# Fitting a nanobody to an Aha1-like domain

The surface covered by this nanobody combines aromatic side chains from helices, strands and loops with a run of acidic residues. It belongs to an Actinomycetes protein containing an Activator of Hsp90 ATPase homologue 1/2-like C-terminal domain.

Target sequence: MDEPLRPVGDRWALRFERRFAHPPEKVWRAITEPEHLSRWYPFPATELDPRVGGTIRFSDGESAELQAEITEFLPPKVFAFREYDEETGTHELRIELHPDDDGCRMVFTHTFADKTWAAQTETGWMHCLDALTRALDESV

Starting nanobody: QLQLVESGGGLVQAGGSMRLSCAASGSIDGEPMGWHRQAPGKQRELVAAIFDDETKYDDSVKGRFTISRDNTKNTVYLQMNSLKVEDTAVYYCARLNVVLERWLYWGQGTQVTVSS

Folding the sequences together gives this model.
Amino acid sequence: MDEPLRPVGDRWALRFERRFAHPPEKVWRAITEPEHLSRWYPFPATELDPRVGGTIRFSDGESAELQAEITEFLPPKVFAFREYDEETGTHELRIELHPDDDGCRMVFTHTFADKTWAAQTETGWMHCLDALTRALDESV
Amino acid sequence: QLQLVESGGGLVQAGGSMRLSCAASGSIDGEPMGWHRQAPGKQRELVAAIFDDETKYDDSVKGRFTISRDNTKNTVYLQMNSLKVEDTAVYYCARLNVVLERWLYWGQGTQVTVSS
């Protein structure tokens, strides 16, 4: 069950819940392998060092680049990372996967400092998570 | 691949007006667009942003600056009135990746100099 924008200390959080007809191990690859992550995440991933303290690098192949630090990495259950931007502050993403019969229930949380665009951020994540569902259904 | 090109900067007297334009190489619909500025020795700061019919302004420019967009021309505008010396800066057009909440695409900037 998706939740509306909520305060978390001096920050804000959006929480999404999705059910997939795919086991946690398959969903895990879709969220942690750069070529799969790039099919749904809002910016292309080029590298991912799969460990706590590891770096995720994102690039559009042109002038835009960013990177994140992995803060939790417990395959196939928990994947979390954070990034810092000097204009928008710290962003934290946390993904939990739970077995659900033959499928998987995912809890996705984005925590951030500035709520100005939160409604648009929420809509954008809904579209990204729809893309994740499509990528999972199309892959073997 | 999105390219943003600012124009319209230059020298203007305090109290004057100036209009900046930002031409995008592709569609600007779907995500917020913004004008930022960087004065010498200062951090870059958001001046104004627009998404659909919603706008946001820094307090220092409210009532003096107006952001607008023309999606058919893929262009964002900043109308600057009642200019002050402290408005002197390089002005940058940018697009927010709204899902990441990060300004990822930037123009090269246009200089605005306000003389007293």

Numbering is sequential along each chain and follows no antibody scheme. All structures and binding outcomes here are predicted, not measured.

At the start, the binder's CDR3 lies against target residues including P42, L66, H91, F112 and W125. All three CDRs meet target W117, while framework residues reach target E87.

## Trial 1: L96→Y/V99→L/E101→S/L104→I

These CDR3 mutations are predicted to destabilize the complex, and the starting design stays. Binder positions 96, 99 and 104 keep their partners, but serine at 101 loses the glutamate's hydrogen bond to target T121 and trades packing against H91 for a backbone hydrogen bond. The shorter side chain may leave this site underfilled, although no mutation is isolated.

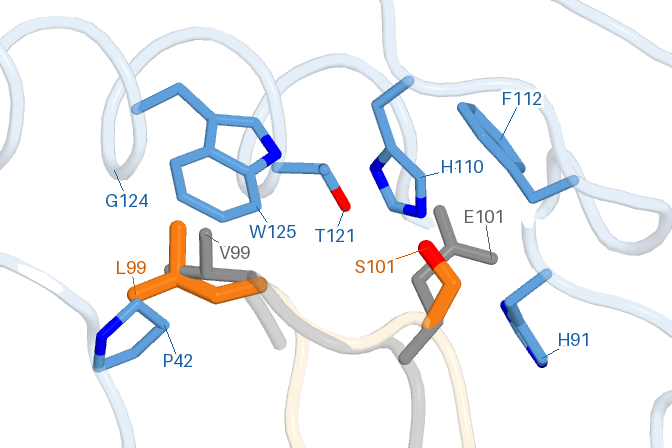
Binder E101→S and V99→L near target P42, H91, F112 and W125, with old side chains gray, new ones orange and target residues blue. Dashes in these pictures mark polar contacts in a single prediction; only those that persist from model to model count as bonds in the text.

## Trial 2: Y105→P

With Y105→P, the target is expected to find the binder a far looser partner, so the mutation is dropped. The CDR3 tyrosine rests against target A64, whereas proline has no lasting contact. Binder H36 also loses its hydrogen bond to target E87, suggesting that proline's constrained backbone disturbs the wider fit.

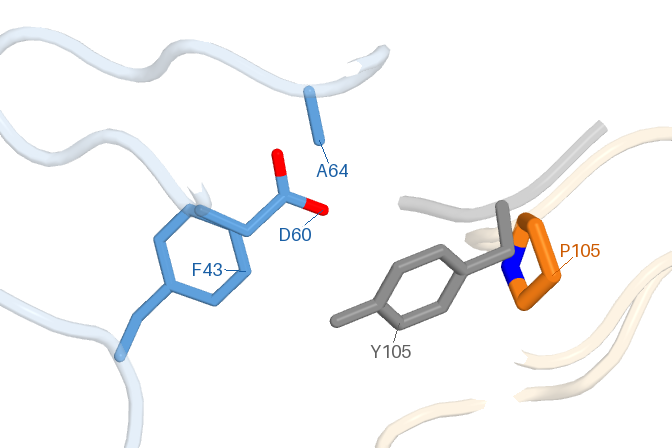
Binder Y105→P beside target F43, D60 and A64.

## Trial 3: Y105→T

Carrying Y105→T, the binder is impaired in predicted binding, and tyrosine stays. Threonine also gives up target A64, but without proline's losses elsewhere. A hydroxyl on a short side chain seems a poor substitute for tyrosine's reach.

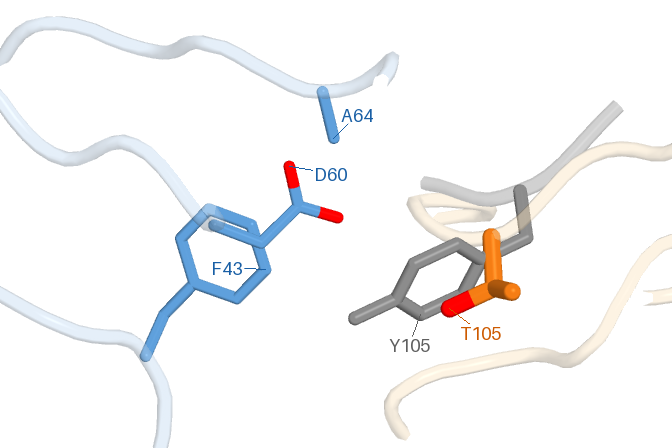
Binder Y105→T beside target F43, D60 and A64.

## Trial 4: E101→L

E101→L stabilizes the modelled complex and gives the best design so far. Leucine keeps this CDR3 position's backbone hydrogen bond to target T88 and its contacts with H91 and F112, while exchanging T121 for W117. These aromatic surroundings probably suit a hydrocarbon better than a carboxylate, which is costly to strip of water. The gain comes even though binder Y105 leaves target A64.

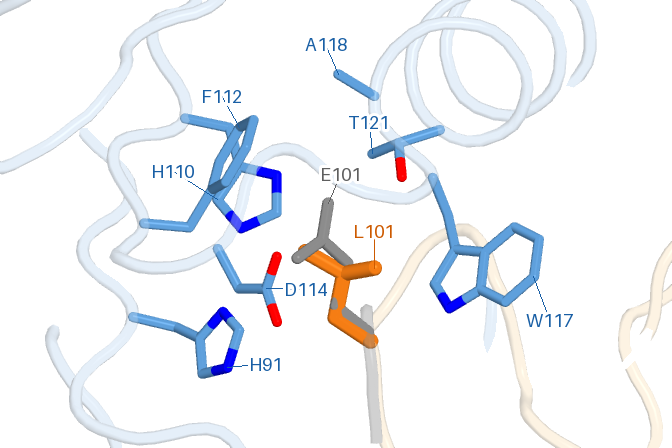
Binder E101→L among target H91, F112, W117 and T121.

## Trial 5: V98→P/V99→T

With V98→P/V99→T in CDR3, the target is expected to find an essentially unchanged partner, and the pair is not kept. Proline preserves the backbone hydrogen bond to target T121 but loses W117. Threonine, close to valine in shape, still meets target P42, G124 and W125, and adds a backbone hydrogen bond to W125. The effects may cancel, or both may be small.

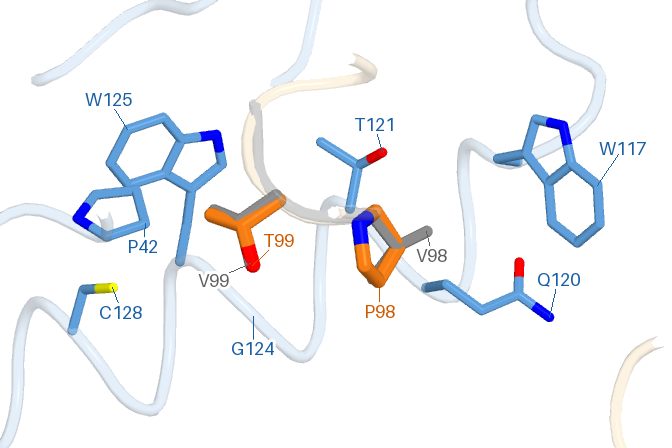
Binder V98→P and V99→T near target P42, W117, Q120 and W125.

## Trial 6: V98→H/V99→W/L101→K/R102→K

Carrying these CDR3 mutations, the binder is severely impaired in predicted binding, and all are discarded. The old residues span target D85, H91, Q120 and W125, but the variant cannot be placed reliably, so its contacts are unknown. Crowding by tryptophan at 99 and a buried charge at 101 are plausible causes.

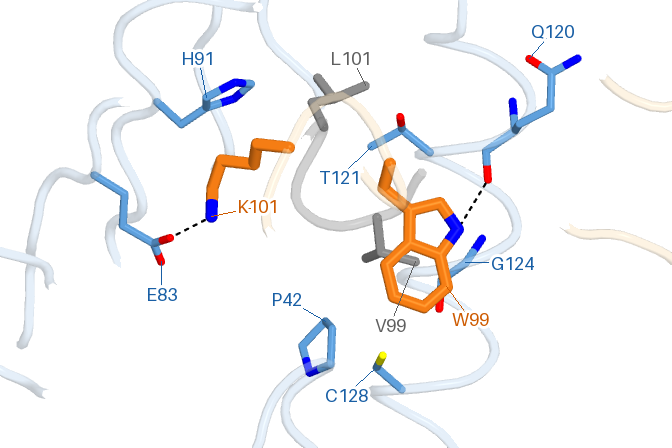
Binder L101→K and V99→W with target P42, E83, H91 and G124.

## Trial 7: N97→D

N97→D is computed to destabilize the complex and is set aside. The CDR3 asparagine forms a hydrogen bond to the backbone of target P42, which aspartate only grazes, and binder V98 loses target W117. An amide can donate a hydrogen bond to a backbone carbonyl while a carboxylate cannot, which may explain the cost in this design.

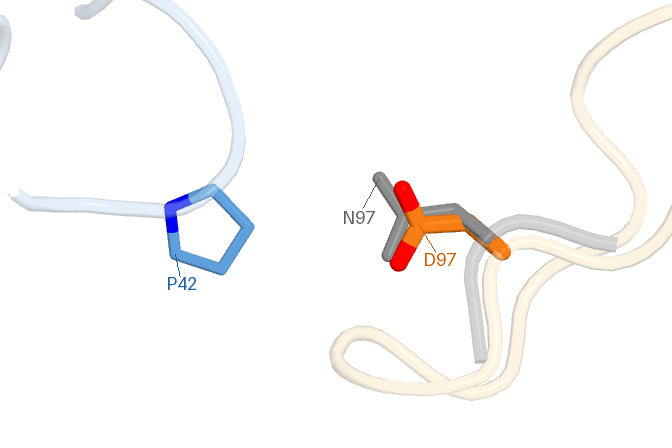
Binder N97→D beside target P42.

## Trial 8: P32→N/F51→V/V99→T/R102→K

With these mutations, the target is predicted to find a tighter partner, which becomes the best design so far. In CDR1, position 32 lets go of target W117, while in CDR2 the smaller valine at 51 still touches W117 and Q120.

In CDR3, T99 again adds a backbone hydrogen bond to target W125. K102 preserves the salt bridges with target E83 and D85 and gains a hydrogen bond to the backbone of Y84. These new bonds may outweigh the losses, which include the salt bridge from binder K56 to target D114, but no single mutation can be credited.

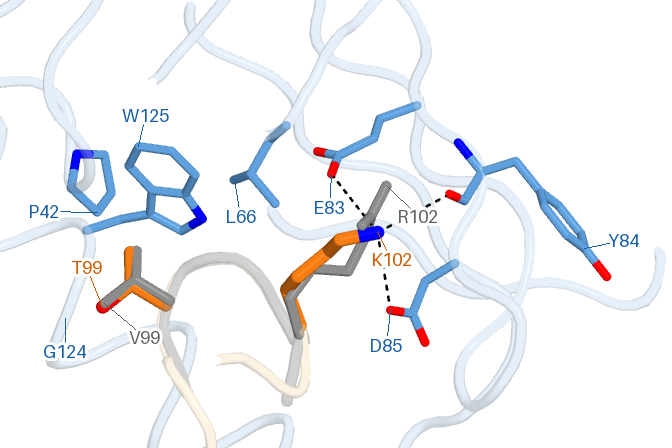
Binder V99→T and R102→K near target E83, Y84, D85 and W125.

## Trial 9: V51→A

Carrying V51→A, the binder is greatly impaired in computed binding, so valine stays. Alanine loses target W117 and scarcely reaches Q120. Phenylalanine and valine both cover these residues, so this CDR2 position appears to need more nonpolar bulk than a methyl group supplies.

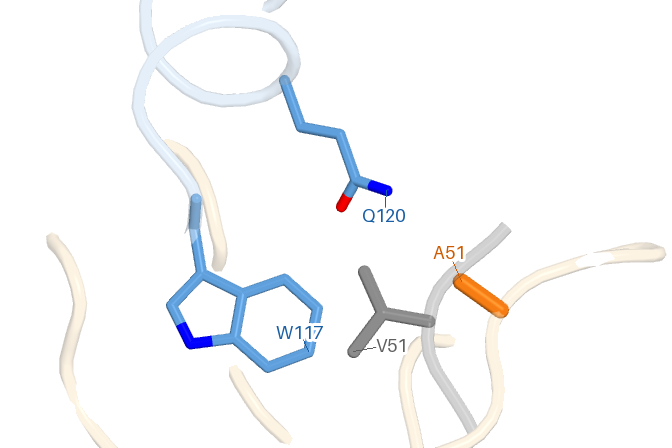
Binder V51→A beside target W117 and Q120.

## Trial 10: L101→F/Y105→G

This CDR3 pair strongly destabilizes the modelled complex and is dropped. Phenylalanine at 101 exchanges target F112 and T121 for the acidic D114, perhaps because its rigid ring cannot sit as leucine does. Y105, by now hydrogen-bonded to target D60 and touching S63 and A64, gives way to a glycine that holds none of them. Either change could account for the decline.

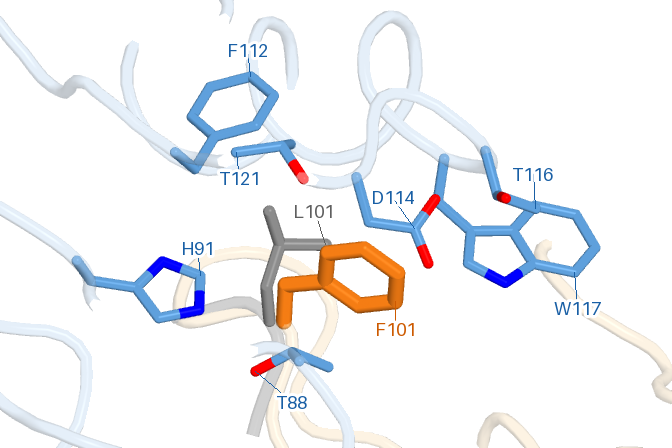
Binder L101→F among target H91, F112, D114 and W117.

## Trial 11: G30→I/N97→D

With G30→I/N97→D, the target is expected to find a tighter partner, and both mutations enter the best design so far. CDR1 position 30 makes no persistent target contact before or after. D97 again forfeits the hydrogen bond to target P42, while binder L2 replaces Q1 against target E62.

The contacts do not explain the gain. Since N97→D alone is unfavorable in an earlier design, an indirect effect of isoleucine or of the changed background is possible.

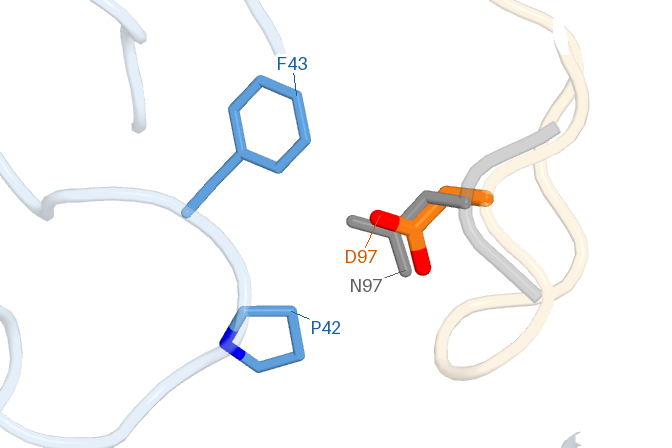
Binder N97→D beside target P42 and F43.

## Trial 12: K56→N/L96→I/L101→I/Y105→F

These mutations are predicted to destabilize the complex severely, and none is kept. The binder shifts on the target, with CDR2 position 56 moving from target T116 and W117 to Q120. In CDR3, I96 loses target W117, I101 trades F112 and W117 for H110 and W125, and F105, lacking a hydroxyl, loses the hydrogen bond to D60. The broad retreat from target W117 is a likely contributor, though the effects cannot be separated.

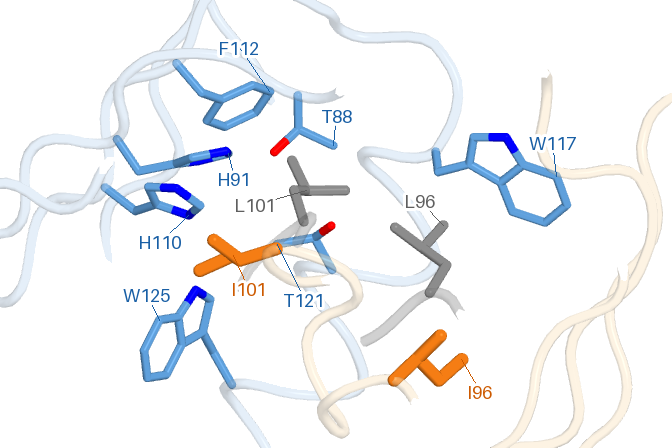
Binder L101→I and L96→I near target H110, F112, W117 and W125.

## Trial 13: L100→Y

Carrying L100→Y, the binder is impaired in modelled binding, and leucine stays. The CDR3 leucine nestles against target Y41, P42 and W125. Tyrosine keeps Y41 but otherwise reaches target F58, L66 and E83, forming a hydrogen bond to the last. That bond apparently does not repay the lost packing and the release of binder L2 from target E62 and S63.

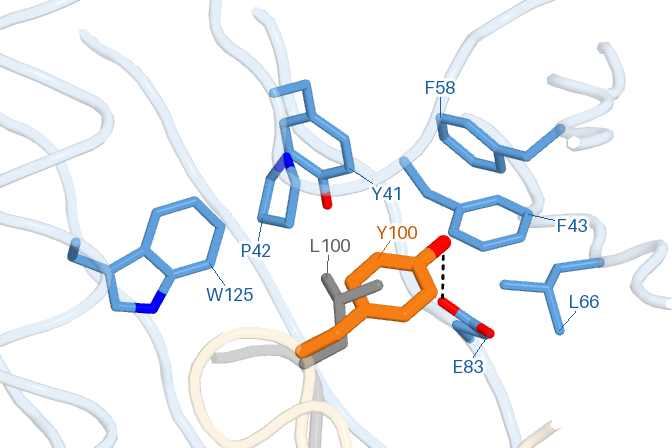
Binder L100→Y among target Y41, P42, F58, E83 and W125.

## Trial 14: L101→G/Y105→W

With this CDR3 pair, the target is predicted to find a looser partner, so neither mutation is retained. Glycine makes backbone hydrogen bonds to target T88 and H91 but has no side chain to set against H91, F112 and W117. Tryptophan keeps the hydrogen bond to target D60 and the contact with A64, and adds F43. The emptied site at 101 is the likelier cause, though it is not tested alone.

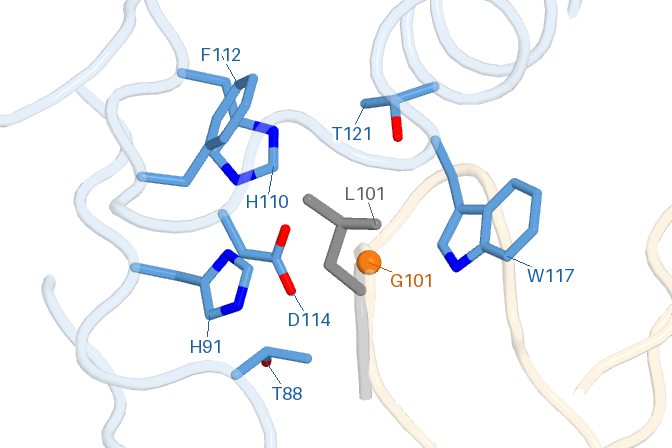
Binder L101→G among target T88, H91, F112 and W117.

## Trial 15: M33→I/V98→P

Carrying M33→I/V98→P, the binder is about unchanged in predicted binding, and the best design so far stands. CDR1 position 33 has no stable target contact with either side chain. Proline in CDR3 loses target Q120 but keeps the backbone hydrogen bond to T121, suggesting that the backbone matters more than the side chain at 98.

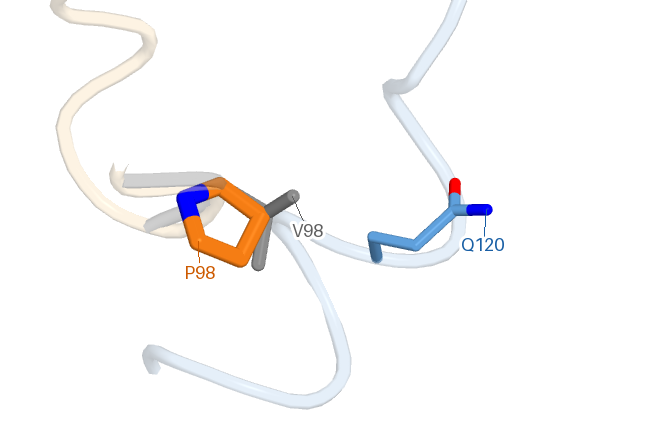
Binder V98→P beside target Q120.

## The resulting design

The overall best design comes from trial 11 and carries G30→I/P32→N/F51→V/N97→D/V99→T/E101→L/R102→K. It is predicted to bind far better than the starting nanobody, and its interface is modelled with confidence.

Final sequence: QLQLVESGGGLVQAGGSMRLSCAASGSIDIENMGWHRQAPGKQRELVAAIVDDETKYDDSVKGRFTISRDNTKNTVYLQMNSLKVEDTAVYYCARLDVTLLKWLYWGQGTQVTVSS

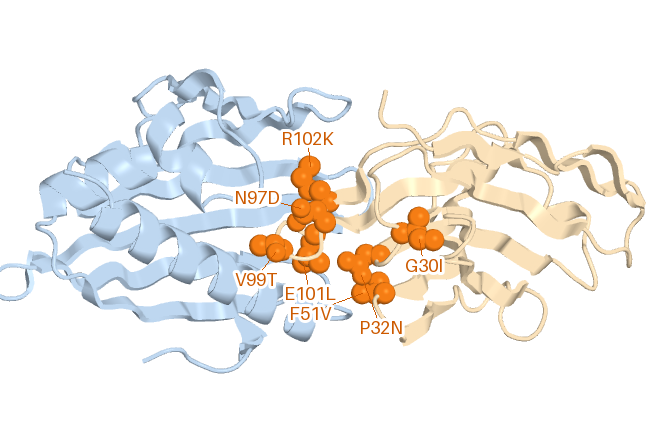
The whole final complex, with the target pale blue, the binder pale orange and side chains that differ from the start as orange spheres.

## What this target wants from a binder

The predictions favor medium-sized nonpolar side chains against the target's aromatic residues. The clearest cases are binder L101 against target H91, F112 and W117, binder L100 against Y41, P42 and W125, and binder V51 against W117 and Q120. Binder K56 and L96 help cover target W117.

Around this core, the favored design meets the target's acids with positive charges and hydrogen-bond donors: binder K102 pairs with target D85, R44 with E86 and E87, and Y105 with D60. A compact valine or threonine fits binder position 99, and proline appears tolerated at 98.

The predictions disfavor alanine at binder position 51, tyrosine at 100, and proline or threonine at 105. At 101, leucine outperforms glutamate directly, and the combined mutations suggest, less firmly, avoiding side chains there that are tiny, positively charged, aromatic or branched next to the backbone.